The binding site on this cold-shock domain-containing protein from Rhodobacterales posed a problem of mixed chemistry. Its strands exposed aromatic rings among acidic and basic side chains, with polar loops alongside, so a binder had to cover greasy surface while satisfying the charges and hydrogen-bonding groups around it. All structures and outcomes described here were computed with a structural model, and none was verified by measurement.

Target sequence: MVQTAQDVKTGHVLWYDASRGYGFIRQADTGVDVFLPKDALDAFGISGVPSGAEIDYSAYEGVNSSKVASIRKLTGRQMLS

Starting design, an 88-residue minibinder: NNGSESSLSAEEYRDMLEDLQDKVDDLLKKVESGDSGLERILFTLASKLRTLINMAKDEGKYTKELRKQVKSIEKVIKKAEKLLKKQQ

Modelled complex:
Amino acid sequence: MVQTAQDVKTGHVLWYDASRGYGFIRQADTGVDVFLPKDALDAFGISGVPSGAEIDYSAYEGVNSSKVASIRKLTGRQMLS
Amino acid sequence: NNGSESSLSAEEYRDMLEDLQDKVDDLLKKVESGDSGLERILFTLASKLRTLINMAKDEGKYTKELRKQVKSIEKVIKKAEKLLKKQQ
């Protein structure tokens, strides 16, 4: 049986706008920004996430972009740079 | 069917870019007033712009109209970047 979301990535939330239902994270390994849709938060059971939060996630990969598929873990805010 | 669950409409891209325009305009005002420590925010806004462009290209939504908005935002980012370099 194939499991979804087996490549766990780590990054931090750049921002999330609950009124618009989307945000972005930055992947730690590549520095690439990844789209964070409301559906991923809904599945994780939250309605928002603060900027700077560290996030473990899986993603759908496009040719030029990535989108969060599922959130695996959120930890408290980390304020870097 | 769009072939992906998260595909955004052209109007959604326009709305996101308008929001980004507001944020870069506000950033430029802060830089012009002499505020420091804004390089992190500038990088974040520039990276968001690049990500939206790439998503729109992947989804066939990077139209002439969106390119005009992108160019407007890029002008503001470049101006803020030049002013911040003077502070270094």
């Amino acid at each position: 049986m194939v499991q979804t979301a087996q490549d766990v990535k780590t990054g931090h939330v750049l921002w999330y706008d609950a009124s618009r239902g989307y945000g972005f994270i930055r992947q730690a390994d590549t520095g690439v920004d990844v789209f964070l849709p409301k559906d991923a938060l809904d599945a994780f059971g939250i309605s928002g996430v603060p900027s700077g939060a560290e996030i473990d996630y899986s993603a759908y990969e496009g040719v030029n972009s990535s989108k969060v598929a599922s959130i695996r873990k959120l930890t408290g805010r980390q304020m870097l740079s | 069917n769009n072939g992906s669950e998260s595909s955004l409409s052209a109007e959604e891209y326009r709305d996101m870019l308008e929001d980004l325009q507001d944020k870069v305009d506000d950033l430029l005002k802060k830089v012009e007033s002499g505020d420091s420590g804004l390089e992190r925010i500038l990088f974040t806004l520039a990276s968001k712009l690049r990500t939206l462009i790439n998503m729109a290209k992947d989804e066939g939504k990077y139209t002439k109209e969106l390119r005009k908005q992108v160019k407007s935002i890029e002008k503001v980012i470049k101006k803020a970047e030049k002013l911040l370099k003077k502070q270094q």

The binder met the site with an N-terminal loop and two helices. Each trial mutated the best design so far, initially the starting design, and was compared with it. Mutations were always in the binder.

Trial 1 changed Asp19 to Ile and Asp58 to Glu. Asp19, in helix 1, had rested against target Arg20, while Asp58, in helix 2, had hydrogen-bonded to target Asn64 and Ser65. Of the two designs, the starting one was the better predicted binder. The variant could not be placed reliably, so losing a charge beside the arginine and lengthening the loop-binding acid both remained possible causes.

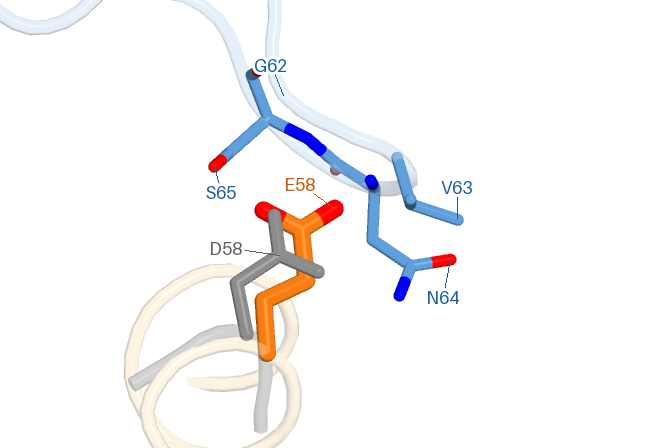
Asp58 to Glu, overlaid on the earlier pose near target Asn64 and Ser65, with the old side chain gray, the new one orange and target residues blue. Only one of the repeated predictions is pictured each time, with dashes for its possible hydrogen bonds; only those that persist from model to model count as bonds in the text.

Trial 2 brought Ser4 to Trp, Met16 to Phe and Ser47 to His. Ser4 had no stable contact, Met16 lay against target Tyr22 and Phe35, and Ser47 hydrogen-bonded to target Asp33. Together the mutations hurt predicted binding and left the pose uncertain. Each added a bulky ring, so crowding was plausible.

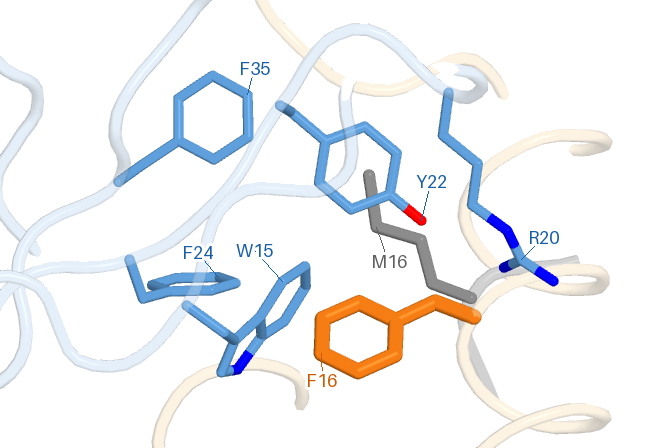
Met16 to Phe beside target Tyr22, Phe24 and Phe35.

Trial 3 mutated helix 2 with Phe43 to Leu, Ser47 to Ile and Glu59 to Arg. Phe43 had grazed target Arg26, Ser47 had bonded to target Asp33, and Glu59 had formed a salt bridge with target Lys67. Predicted affinity decreased, and no dependable pose emerged. Removing a hydroxyl and reversing a paired charge could each have contributed.

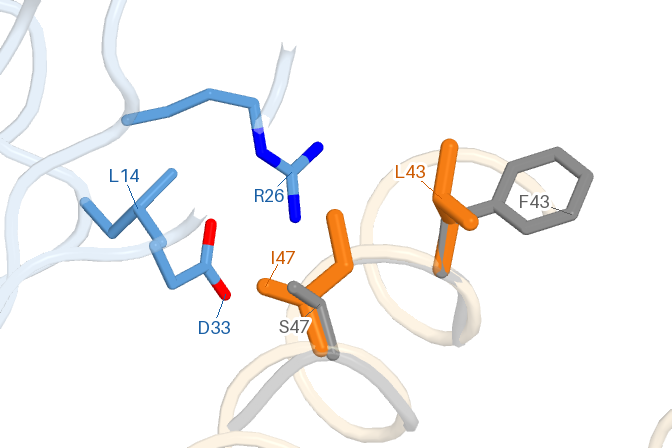
Ser47 to Ile and Phe43 to Leu, overlaid on the earlier pose near target Leu14, Arg26 and Asp33.

Trial 4 combined Ser6 to Leu, Phe43 to Val and Lys48 to Gln. The backbone of loop residue Ser6 had bonded to target Lys67, Phe43 had skimmed target Arg26, and Lys48, in helix 2, had lain across target Trp15 and Phe24. The variant performed far better in the prediction and became the best design so far, carrying all three mutations forward.

Leu6 kept the backbone bond and reached target Tyr60, while Val43 made no lasting contact. Gln48 stayed against both rings and added a hydrogen bond to Trp15, and binder Thr51 gained one to the backbone of target Asp33. A neutral amide may have been easier to bury than a charged amine, though no mutation could be credited alone.

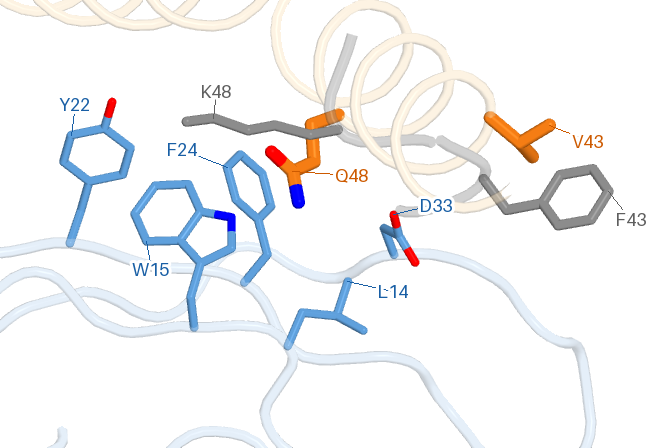
Lys48 to Gln and Phe43 to Val near target Trp15, Phe24 and Asp33.

Trial 5 made Met16 to Pro, Asp19 to Ser and Glu59 to Gly. Met16 had covered target Tyr22 and Phe35, Asp19 by now had a salt bridge to target Arg20 and a hydrogen bond to Tyr22, and Glu59 paired with target Lys67. According to the prediction, the binder became far worse at holding the target. Its placement was unresolved, but proline and glycine tend to destabilize helices, and neither salt bridge could have survived.

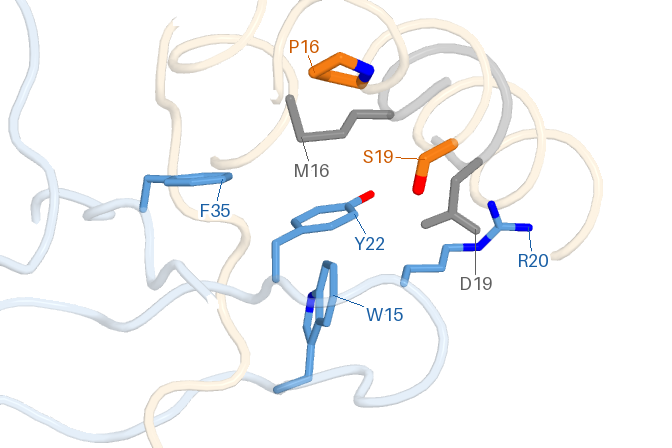
Asp19 to Ser and Met16 to Pro, overlaid on the earlier pose near target Arg20, Tyr22 and Phe35.

Trial 6 introduced Met16 to Lys and Asp58 to Lys. Met16 had sat on target Tyr22 and Phe35, and Asp58 had hydrogen-bonded along the target loop from Val63 to Ser65. The modelled interaction lost strength. Lys16 still touched both rings, but Lys58 merely leaned on the loop, and binder Asn54 lost its hold on target Asn64. Lysine cannot accept hydrogen bonds as a carboxylate does, which probably mattered.

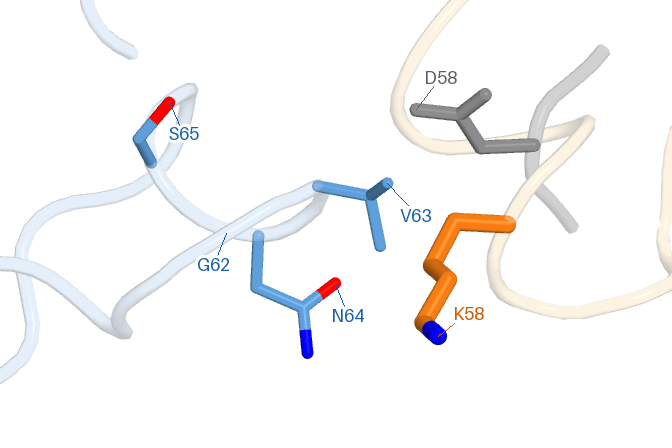
Asp58 to Lys beside target Val63, Asn64 and Ser65.

Trial 7 changed Asp19 to Ser, Ser47 to Asn and Leu52 to Ala. The old residues had engaged target Arg20 and Tyr22, Asp33, and Phe24, respectively. The best design so far was the better predicted binder by a wide margin. Ser19 only brushed Arg20, Asn47 lost the bond to Asp33, and Ala52 fell short of Phe24. The cost may have been spread across these losses.

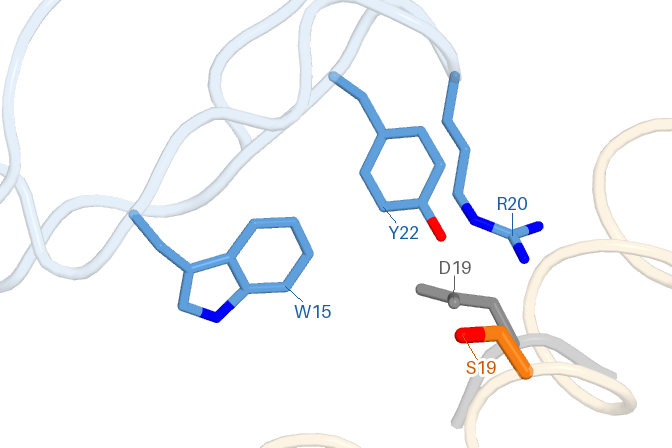
Asp19 to Ser near target Trp15, Arg20 and Tyr22.

Trial 8 concerned Asp19 to Glu and Asp58 to Glu, lengthening the acids that held target Arg20 and Tyr22 and the target's Gly62 to Ser65 loop. This hurt predicted binding badly. Glu19 kept its partners but came close to the like charge of target Asp17. Glu58 lost its bonds to the Asn64 side chain and Ser65 backbone. With charge unchanged, reach apparently mattered at one or both positions.

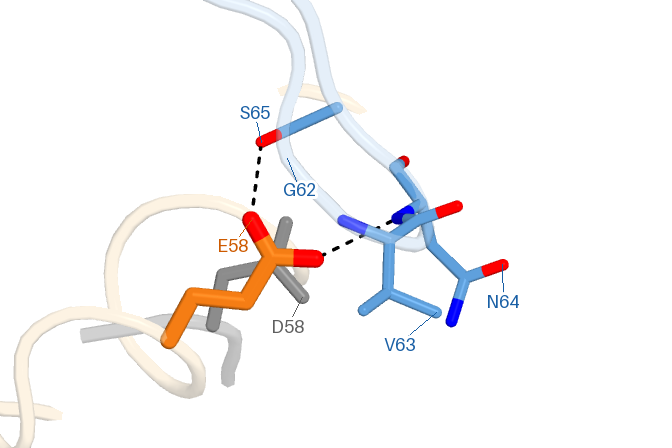
Asp58 to Glu against target Gly62, Val63, Asn64 and Ser65.

Trial 9 made only Ser47 to Tyr, replacing the helix 2 residue bonded to target Asp33. Predicted affinity decreased sharply. Tyr47 hardly reached the aspartate and formed no hydrogen bond. The position seemed to need a hydroxyl close to the helix, consistent with the earlier variants carrying His, Ile or Asn there.

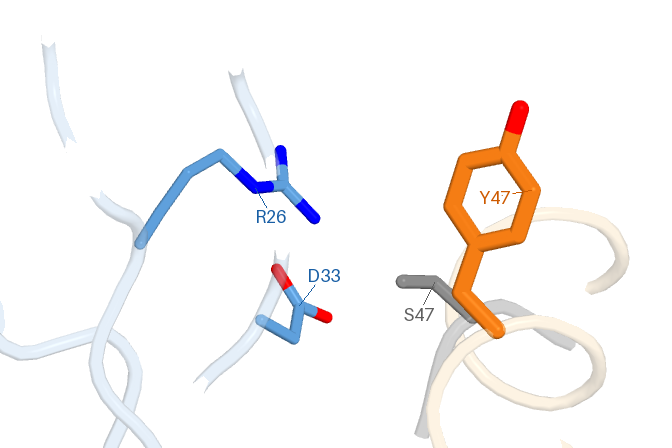
Ser47 to Tyr near target Arg26 and Asp33.

Trial 10 tested Asn54 to Leu in helix 2, where the asparagine had touched target Asn64 and bonded to its backbone. The variant was predicted to perform on par with the best design so far and was not kept. Leu54 preserved the contact without the bond, suggesting that this bond was dispensable.

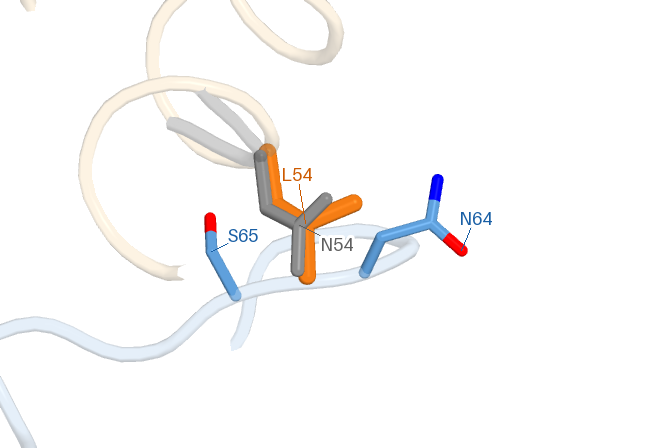
Asn54 to Leu beside target Asn64 and Ser65.

Trial 11 made Leu6 to Gly. The leucine had rested on target Tyr60, with its backbone bonded to target Lys67. According to the prediction, the binder was no better or worse at holding the target, and Leu6 stayed. Gly6 lost the ring contact but kept the backbone bond, so the side chain apparently contributed little.

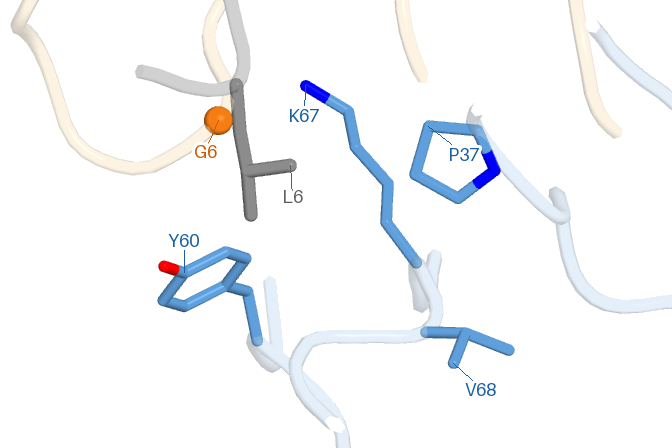
Leu6 to Gly near target Pro37, Tyr60 and Lys67.

Trial 12 changed Gln48 to His, where the glutamine had bonded to target Trp15 and covered it and Phe24. The modelled interaction lost strength. His48 retained those contacts and also touched target Leu14 and Asp33, so the contacts did not explain the decline. A rigid ring may have fitted less comfortably.

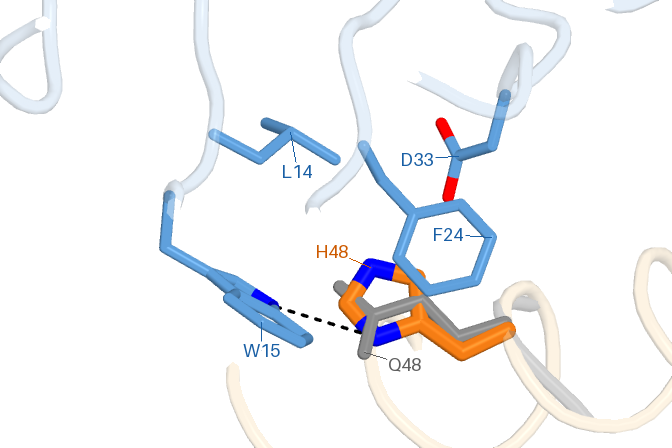
Gln48 to His among target Leu14, Trp15, Phe24 and Asp33.

Trial 13 combined Lys23 to Glu, Gln48 to Asp and Asn54 to Tyr. Lys23, in helix 1, had grazed target Trp15, Gln48 had bonded to that tryptophan, and Asn54 had held target Asn64. The best design so far was by far the better predicted binder. The variant found no convincing pose. An acid against the aromatic patch, near target Asp33, was one possible cause.

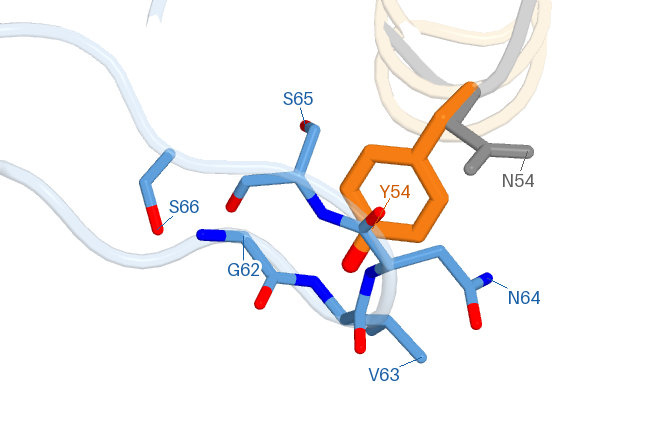
Asn54 to Tyr, overlaid on the earlier pose near target Val63, Asn64 and Ser65.

Trial 14 involved Leu6 to Ala and Lys23 to Glu. Leu6 had contacted target Tyr60 and Lys67, and Lys23 had lightly touched target Trp15. Predicted binding did not appreciably change, and neither mutation was kept. Ala6 retained its contacts and Glu23 formed a salt bridge with target Arg20, while binder Thr51 lost its backbone partner. Glu23 alone therefore seemed unlikely to explain the previous trial.

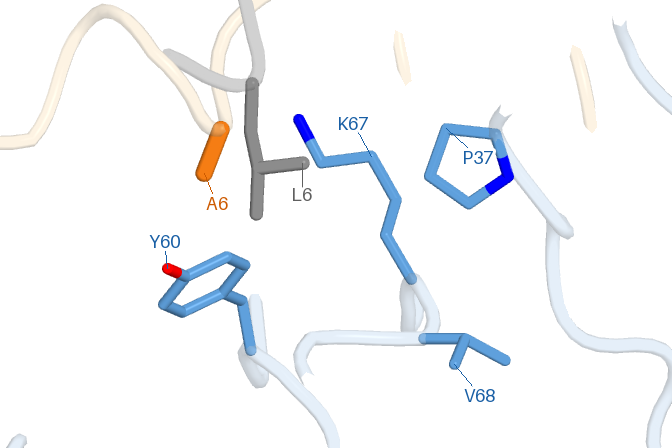
Leu6 to Ala near target Pro37, Tyr60 and Lys67.

Trial 15 made Asp19 to Ala, Gln48 to Val and Met55 to Tyr. Asp19 had bonded to target Arg20 and Tyr22, Gln48 to target Trp15, and Met55, in helix 2, had nestled among target Phe35, Ser65 and Lys67. Predicted affinity decreased greatly, with no trustworthy pose. Lost polar groups and a bulkier ring at position 55 were both plausible reasons.

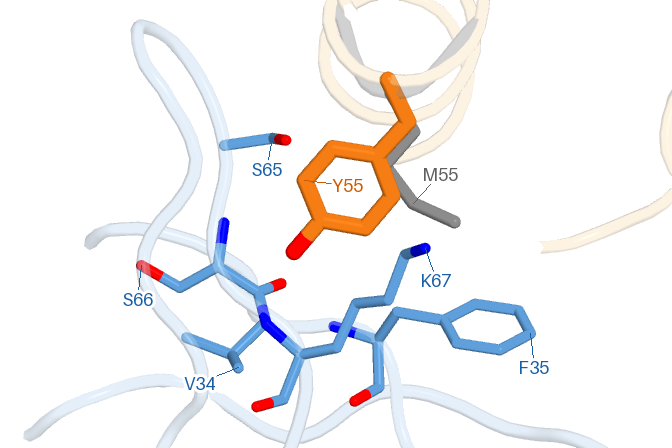
Met55 to Tyr, overlaid on the earlier pose near target Phe35, Ser65 and Lys67.

Trial 16 paired Leu6 to Gly with Arg40 to Glu. Leu6 had touched target Tyr60 and Lys67, whereas Arg40, in helix 2, had no regular partner. The variant performed about equally in the prediction and was set aside. Gly6 again kept the backbone bond, and Glu40 stayed clear of the target, which probably explained why reversing that charge mattered little.

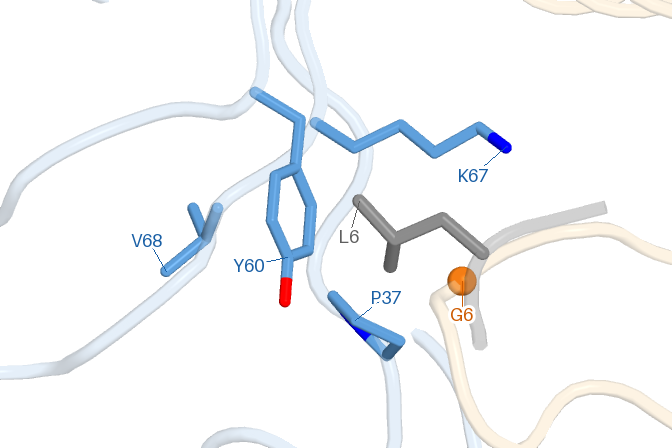
Leu6 to Gly beside target Tyr60, Lys67 and Val68.

Trial 17 changed Gly3 to Asn and Leu8 to Phe, both in the N-terminal loop. Gly3 had made no persistent contact, and Leu8 had leaned on target Phe35. According to the prediction, the binder became better at holding the target, and both mutations were carried forward. Phe8 spanned Phe35 and target Lys67, while binder Leu6 reached target Pro37 and Asp39, and binder Leu52 reached Phe35. As Asn3 remained unengaged, the ring was the likelier contributor, though it was not tested alone.

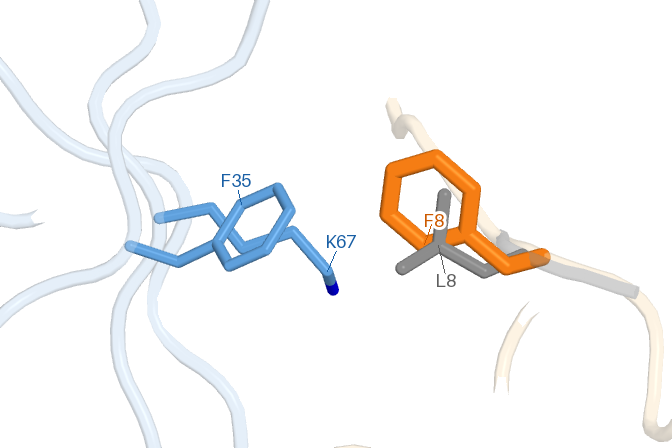
Leu8 to Phe against target Phe35 and Lys67.

Trial 18 made Gln48 to Ser, shortening the residue that bonded to target Trp15 and covered it and Phe24. The modelled interaction gained strength, and this variant became the best design so far. Ser48 kept the hydrogen bond and the Phe24 contact. Binder Met16 and Asp19 engaged target Tyr22 more closely, although Asp19 neared target Asp17 and binder Thr44 and Thr51 lost hydrogen bonds. The smaller side chain may have let helix 1 settle closer.

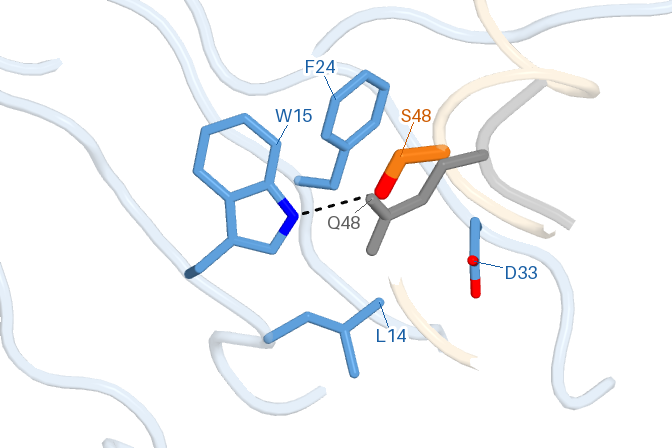
Gln48 to Ser near target Leu14, Trp15, Phe24 and Asp33.

Trial 19 combined Ser4 to Leu, Glu5 to Ala and Thr51 to Ile. Ser4 had a backbone hydrogen bond with target Tyr60, Glu5 skimmed that residue, and Thr51 lay on target Phe24. Neither design was the better predicted binder, and the mutations were dropped. Leu4 lost the bond, Ala5 settled against Tyr60, and Ile51 added contact with target Asp33, changes that may have offset one another.

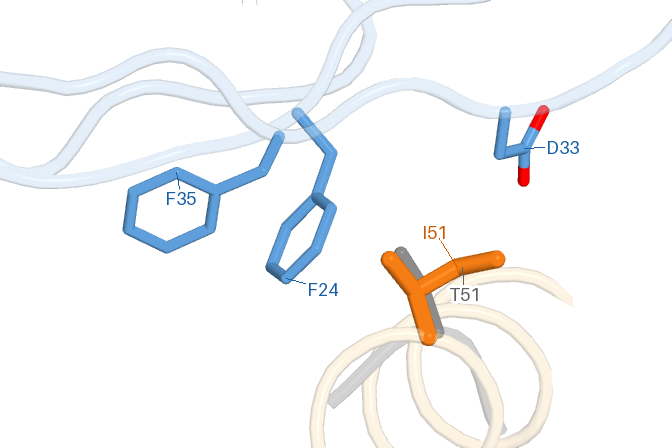
Thr51 to Ile near target Phe24, Asp33 and Phe35.

The overall best design came from trial 18 and carried Gly3 to Asn, Ser6 to Leu, Leu8 to Phe, Phe43 to Val and Lys48 to Ser. It was predicted to bind far better than the start, with a confidently modelled interface.

Final sequence: NNNSELSFSAEEYRDMLEDLQDKVDDLLKKVESGDSGLERILVTLASSLRTLINMAKDEGKYTKELRKQVKSIEKVIKKAEKLLKKQQ

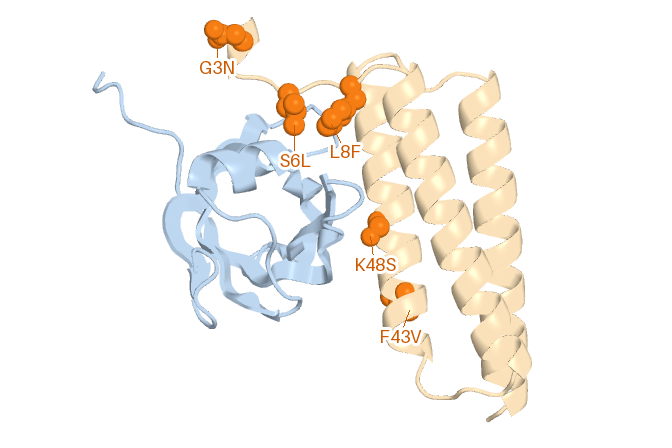
The final complex, with the target pale blue, the binder pale orange and side chains that differ from the start as orange spheres.

The predictions favored nonpolar cover for target Tyr22, Phe24 and Phe35, supplied by binder Phe8, Met16, Leu52 and Met55, with short polar side chains around it. The clearest preferences were Ser47 facing target Asp33 and a small, neutral hydrogen-bonding residue at position 48 facing target Trp15. Combined mutations also supported keeping binder Asp19 for target Arg20 and Tyr22, Asp58 for the target's Val63 to Ser65 loop, and, less directly, Glu59 for target Lys67. Binder position 6 seemed to work through its backbone, and positions 23, 40, 51 and 54 tolerated the swaps made in otherwise mild variants. The predictions argued against rings at positions 47 and 48, lengthening both aspartates, and combinations that removed the paired acids or put proline and glycine into the helices.